# Shaping a nanobody against a Pedobacter frigoris RNA-binding protein

The target is an RNA-binding protein from Pedobacter frigoris, possibly a single domain: MVKLHVVGFPSHFGEIELLELFSLYVIVDDLYFVTDRNTGLKLGYAFVGLKDEIAADRAIANINGSMIGRNKLKVSLAITRSSK

The starting nanobody, numbered sequentially along its chain, is: QVQLQESGGGLVQAGGSLRLSCAASGYTSGIKLMGWYRQAPGKEREFVAAILSSGSTNYADSVKGRFTISRDNAKNTVYLQMNSLKPEDTAVYYCAASRVGGGVRTYWGQGTQVTVSS

Computed backbone of the complex, before any changes:
């Protein structure tokens, strides 16, 4: 399993919206939102689990940098631990 | 917790048709997406088609216009109608089902062989 770090989606996006988006290009094995440990509020980040690096590369190539209204998506390999 | 059973694979001549079925059983509430992948020996696994519970469909470019995905929500069953089959369609076809509820979990079938002879 390869995990992707996903940010920049609209704040109203839930699991179904992200699943629909990624499922245009790949089959999603796992997906969850990052929440604040103390408040339980969503922090605007999600992780998407894919089967292999080929699926990950396809998802990044097709989704990273795309726009939803005014929101610009950023999709990257999670090996950088929320990047940087 | 979700079991997927594919059927309908087999040997067919080029230009022929096959219909694959995949039935989900077990804890099936919340399945929002069902779809198909395929893998030929020595080749990359590739997406084939997916259908959402809303009825929205997506296809890989290589199969668009030849393959049709459909579902029966009451039976938790997805179908792949494969027409105008080519030798390049030869692969193991895997069914997938994604449950949504507190995250996404995807379940996989064991696969069914499709062989298209020239």
């Amino acid at each position: 399993m390869v995990k992707l770090h996903v940010v920049g989606f609209p704040s109203h996006f839930g699991e179904i919206e992200l699943l629909e988006l990624f499922s245009l290009y790949v089959i999603v094995d796992d997906l969850y939102f990052v929440t604040d440990r103390n408040t339980g509020l969503k922090l605007g980040y999600a992780f998407v689990g894919l089967k292999d690096e080929i699926a990950a590369d396809r998802a990044i190539a097709n989704i990273n940098g795309s726009m939803i209204g005014r929101n610009k998506l950023k999709v990257s390999l999670a090996i950088t631990r929320s990047s940087k | 917790q979700v079991q997927l059973q594919e059927s309908g694979g087999g040997l067919v001549q080029a230009g022929g048709s096959l219909r694959l079925s995949c039935a989900a059983s077990g804890y099936t509430s919340g399945i929002k997406l069902m779809g198909w992948y395929r893998q030929a020996p020595g080749k990359e696994r590739e997406f084939v088609a997916a259908i959402l519970s809303s009825g929205s469909t997506n296809y890989a470019d290589s199969v668009k216009g030849r393959f049709t995905i459909s579902r029966d929500n009451a039976k938790n069953t997805v179908y792949l109608q494969m027409n105008s089959l080519k030798p390049e369609d030869t692969a193991v076809y895997y069914c997938a089902a994604s449950r949504v509820g507190g995250g996404v979990r995807t379940y996989w079938g064991q696969g069914t062989q499709v062989t298209v002879s020239s």

All structures here are computer models of target and binder together, and every binding outcome is a prediction drawn from them.

## 1. Positions 32 and 56

For binding to the target, K to Y at position 32 with S to G at position 56 is predicted to be beneficial. In CDR1, K32 only grazes target I16, whereas Y32 packs against it, plausibly because a ring offers a broader nonpolar face. Position 56, in CDR2, makes no lasting contact either way. Some packing on target I27 and K51 is lost, but both changes enter the baseline, the best design so far.

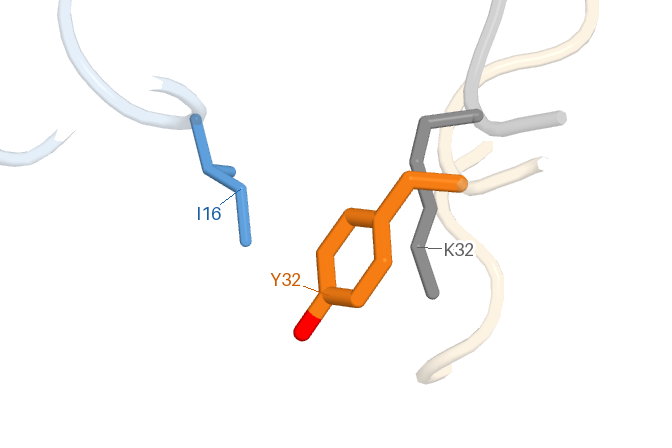
K to Y at position 32 beside target I16, with the old side chain gray, the new one orange and the target blue. Throughout, dashed lines are the polar contacts of just the one model drawn; a bond that most other predictions lack is treated as absent in the text.

## 2. Positions 35 and 58

With G to W at position 35 and N to S at position 58, predicted affinity is much lower than the baseline's. G35 in CDR1 has no steady contact, while N58 in CDR2 rests on target L24. The variant yields no reliable model of the complex, so there are no new contacts to explain the drop.

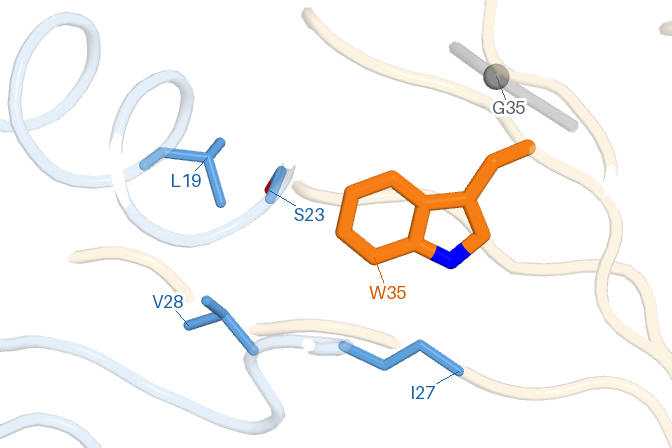
G to W at position 35, with target L19, S23, I27 and V28.

## 3. Positions 32, 100 and 103

For the variant with Y to F at position 32, V to H at position 100 and G to N at position 103, predicted affinity falls. The binder shifts, and F32 and CDR3's H100 both pack on target I16 and L19. Target E15, however, loses its backbone hydrogen bond from G103 and its packing with binder positions 100 and 104. Those losses may outweigh the new contacts.

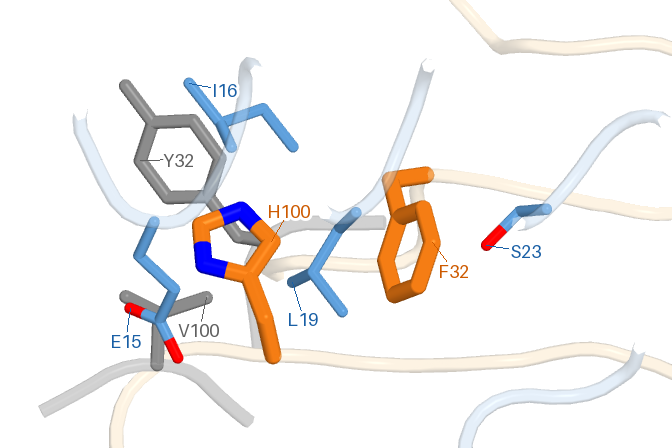
V to H at position 100 and Y to F at position 32, with target E15, I16, L19 and S23.

## 4. Positions 33 and 98

Consider L to F at position 33 and S to W at position 98. Together they are predicted to hurt binding badly. Both original residues, in CDR1 and CDR3 respectively, pack on target L19. No convincing pose emerges for the variant, perhaps because two large rings crowd the same spot.

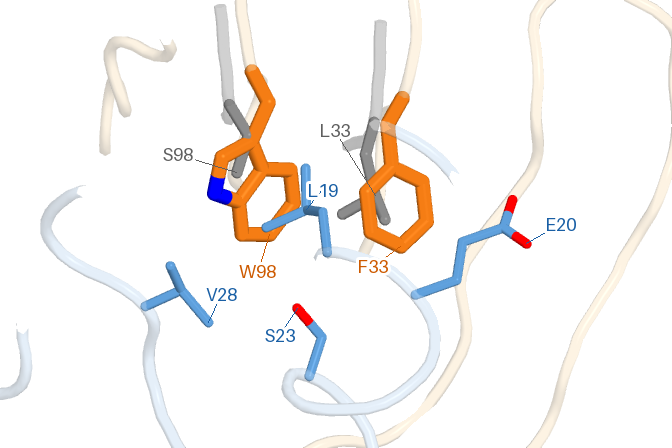
L to F at position 33 and S to W at position 98, with target L19, E20, S23 and V28.

## 5. Positions 33, 35 and 58

Combining L to V at position 33, G to W at position 35 and N to S at position 58 is predicted to be highly beneficial. The binder settles into a shifted pose, with V33 on target S23 where L33 lay on L19. W35 packs on target S23 and I27 and hydrogen bonds to the S23 backbone. S58 keeps the packing on target L24 and adds a hydrogen bond to its backbone. Binder A50 and L52 also reach L24, while contacts with target E15 and I54 are lost.

Only V33 separates this from variant 2, so it is decisive in this combination. The shorter side chain probably makes room for the tryptophan or the new pose. All three changes carry forward.

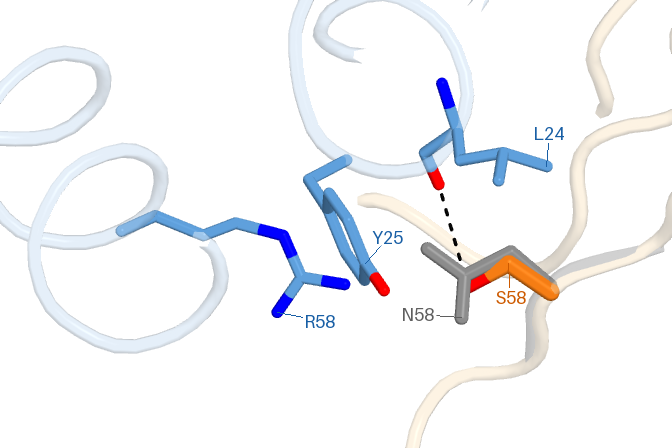
N to S at position 58 with target L24, Y25 and R58, the old binder laid onto the new pose.

## 6. Positions 32, 33 and 35

With Y to I at position 32, V to L at position 33 and W to G at position 35, predicted affinity is far below the baseline's. The replaced CDR1 residues cover target L19, S23 and I27, and the variant has no dependable pose. Stripping away two rings and the tryptophan's hydrogen bond likely leaves too little to seat the loop.

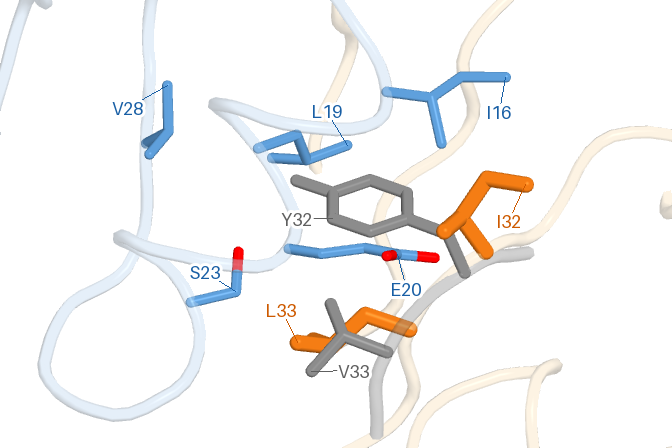
Y to I at position 32 and V to L at position 33, with target I16, L19, E20, S23 and V28.

## 7. Positions 53 and 54

For S to L at position 53 with S to T at position 54, predicted affinity falls sharply. In CDR2, S53 brushes target E20 and S54 hydrogen bonds to it. L53 makes no steady contact, T54 merely skims E20, and binder Y32 comes off target L19. Bulkier residues may fit poorly beside this glutamate, though the modest contact losses do not fully explain so large a drop.

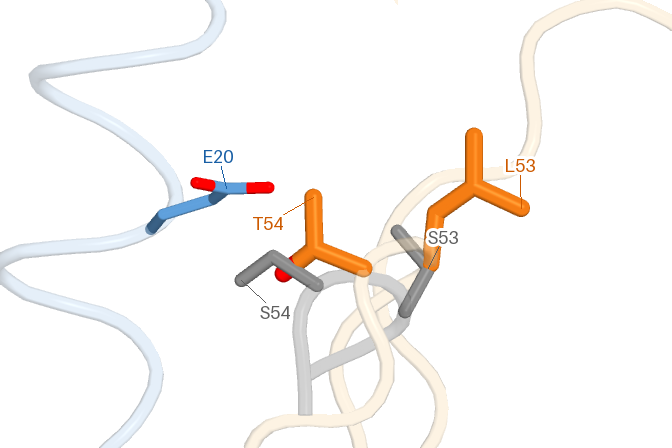
S to T at position 54 and S to L at position 53, with target E20.

## 8. Positions 102 and 104

Next come G to R at position 102 and V to I at position 104, both in CDR3. They are predicted to help binding. Position 102 has no stable contact before or after. V104 packs on target L19, and I104 extends that packing to V28 and D30 on the neighboring loop and strand. Framework F47 also gains target L24. Isoleucine's extra carbon is the likelier cause, although it is not tested alone. Both changes join the baseline.

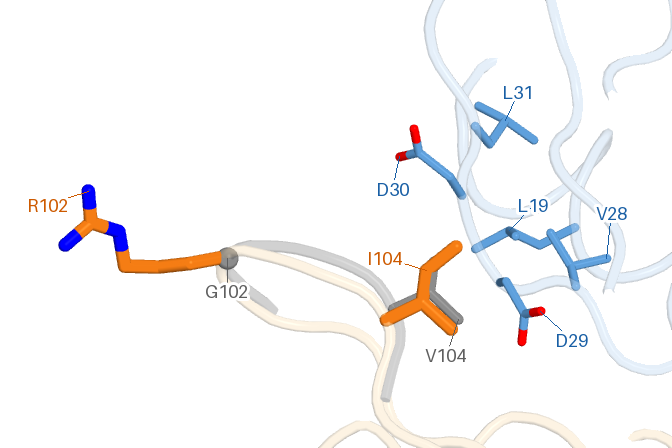
V to I at position 104 and G to R at position 102, with target L19, V28, D29, D30 and L31.

## 9. Positions 52, 56 and 58

For binding, L to R at position 52, G to L at position 56 and S to I at position 58 are together predicted to be very harmful. All three original residues lie by target L24, with L52 also packing on E20. No trustworthy pose results. Possible reasons include a charge beside nonpolar L24, added bulk and the loss of the S58 hydroxyl.

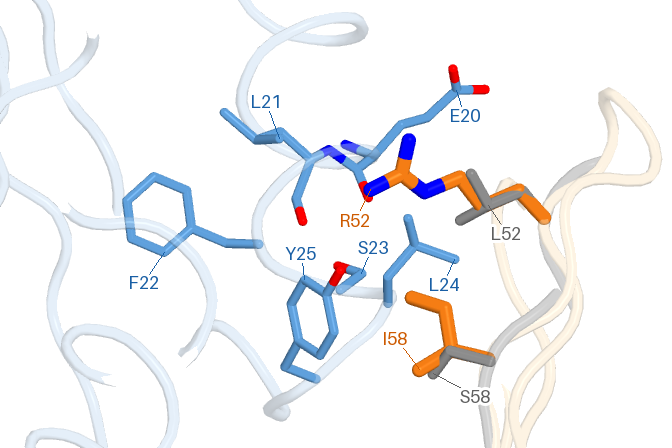
L to R at position 52 and S to I at position 58, with target E20 through Y25, the variant laid onto the earlier design's pose.

## 10. Positions 59 and 103

With Y to F at position 59 and G to A at position 103, predicted affinity is similar to the baseline's. Neither original residue holds a contact in this pose. F59 only grazes target R58, and A103 stays clear, which suggests that both sit at the margins. The baseline is unchanged.

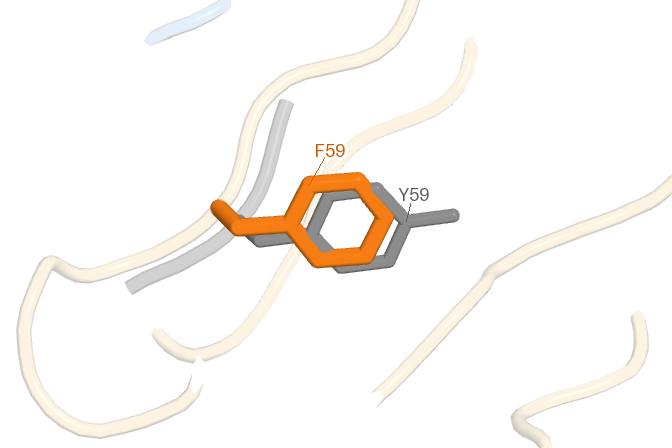
Y to F at position 59, with no target residue near enough to draw.

## 11. Positions 33 and 104

For V to T at position 33 with I to Y at position 104, predicted affinity drops steeply. T33 still packs on target S23. Y104 keeps target L19 and V28, trades D30 for D29 and hydrogen bonds to the V28 backbone. Elsewhere, binder Y32 switches its hydrogen bond from target S23 to E20, V100 leaves target L19, and framework E44 approaches the like-charged target D52. A larger ring or a more polar position 33 may be unsettling the fit, despite the added hydrogen bond.

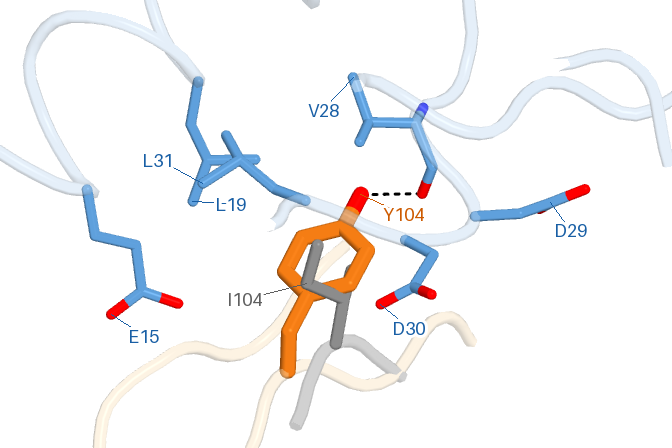
I to Y at position 104, with target E15, L19 and V28 through L31.

## 12. Positions 54 and 106

Now take S to G at position 54 and T to N at position 106. They are predicted to leave binding about the same. G54 gives up the hydrogen bond to target E20. In CDR3, N106 keeps the packing on target I27 and adds hydrogen bonds to D29 and the V28 backbone. Gain and loss may cancel, or both may be small. Neither change is kept.

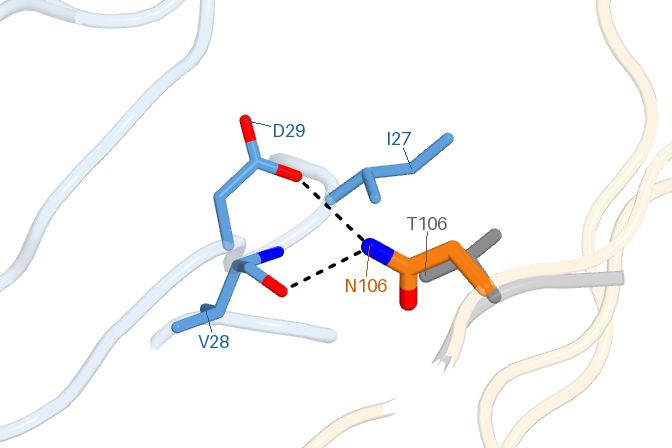
T to N at position 106, with target I27, V28 and D29.

## 13. Positions 54 and 58

The pairing of S to P at position 54 and S to Q at position 58 is predicted to be severely harmful to binding. The serines hydrogen bond to target E20 and the L24 backbone, respectively, and the variant cannot be placed with confidence. Since variant 12 tolerates losing the first bond, proline's rigidity or glutamine's length seems the likelier problem.

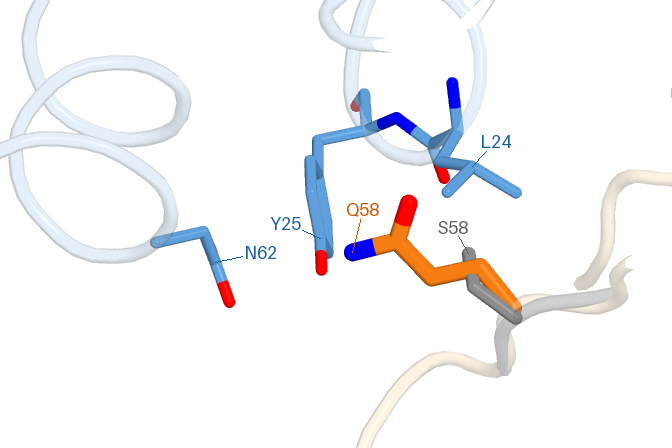
S to Q at position 58 with target L24, Y25 and N62, the variant laid onto the earlier design's pose.

## 14. Positions 33 and 35

With V to L at position 33 and W to G at position 35, predicted affinity is much lower. These reversions replace two residues that pack on target S23, and no reliable pose remains. Unlike variant 6, this one retains Y32, so the tyrosine apparently cannot make up for losing the V33 and W35 pair.

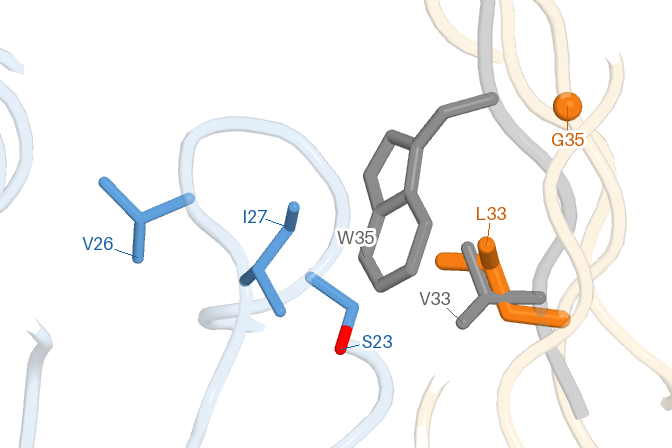
W to G at position 35 and V to L at position 33, with target S23, V26 and I27.

## 15. Positions 33 and 53

For V to L at position 33 with S to T at position 53, predicted affinity falls a long way. L33 reaches target L19 as well as S23, while T53, like the serine, hardly meets E20. Binder Y32 and V100 both lose target L19, and Y32 loses its hydrogen bond to S23. Leucine may displace its neighbors when W35 is present, consistent with variant 2, though T53 could contribute.

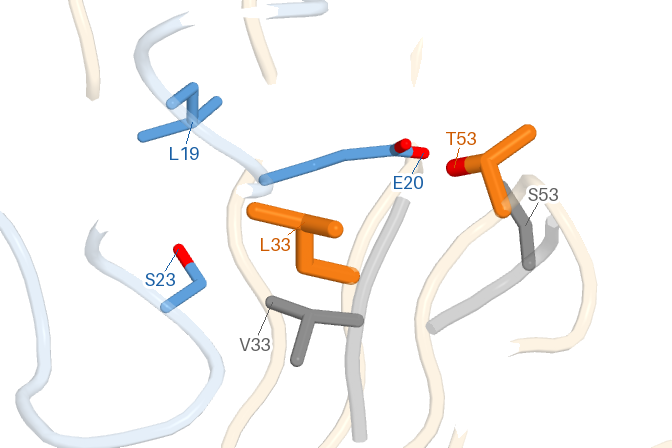
V to L at position 33 and S to T at position 53, with target L19, E20 and S23.

## 16. Positions 32 and 52

Consider Y to R at position 32 and L to Q at position 52. They are predicted to hurt binding greatly. R32 keeps target I16 and L19 and reaches E20, but forms no salt bridge and loses the hydrogen bond to S23. Q52 retains packing on target E20 and L24 and hydrogen bonds to the E20 backbone. Meanwhile, binder F47 leaves L24 and S54 loses its bond to E20. Polar side chains probably cover these nonpolar helix residues less well.

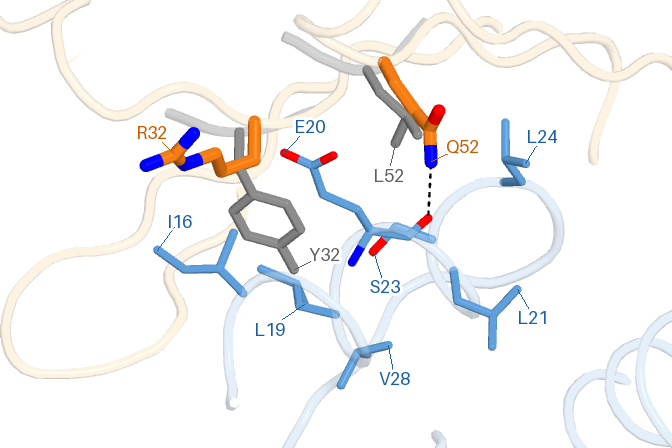
Y to R at position 32 and L to Q at position 52, with target I16, L19, E20, L21, S23, L24 and V28.

## The resulting design and what the target favors

The best design is variant 8, which has a confidently modeled interface and is predicted to bind far better than the start: QVQLQESGGGLVQAGGSLRLSCAASGYTSGIYVMWWYRQAPGKEREFVAAILSSGGTSYADSVKGRFTISRDNAKNTVYLQMNSLKPEDTAVYYCAASRVGRGIRTYWGQGTQVTVSS

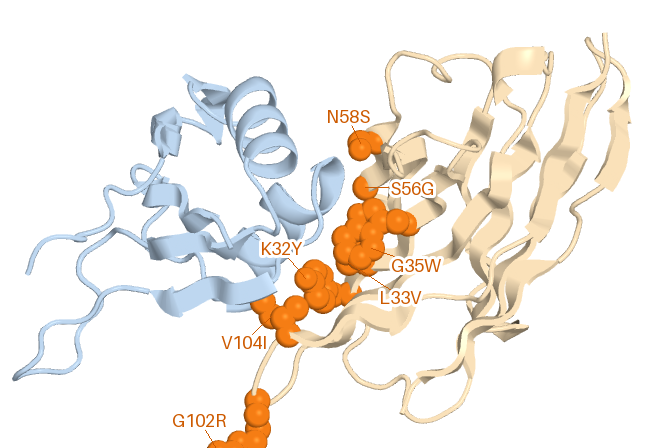
The final complex, with the target pale blue, the binder pale orange and side chains that differ from the start as orange spheres.

The predictions favor nonpolar cover for target I16, L19, L24 and I27, with hydrogen bonds around S23 and L24. At the center, they favor a large W35 on target S23 and I27, paired with a compact V33. Binder Y32, V100 and I104 gather around target L19, supplying a ring at 32 and branched aliphatic side chains in CDR3. Target L24 is met by nonpolar F47, A50 and L52, with a small S58 bonding to its backbone. Binder Y37, T106 and W108 complete the cover of I27.

The predictions disfavor leucine at 33 alongside W35, and reverting that pair. They also disfavor combinations that put charged or strongly polar residues at 32 and 52, a large ring at 104, or more bulk at 53, 54 and 58, though none of these is tested singly. Modest changes at 59 and 103 appear tolerated in the final pose, as does G54 paired with N106. An extra hydrogen bond is not enough to improve predicted binding when the surrounding packing suffers.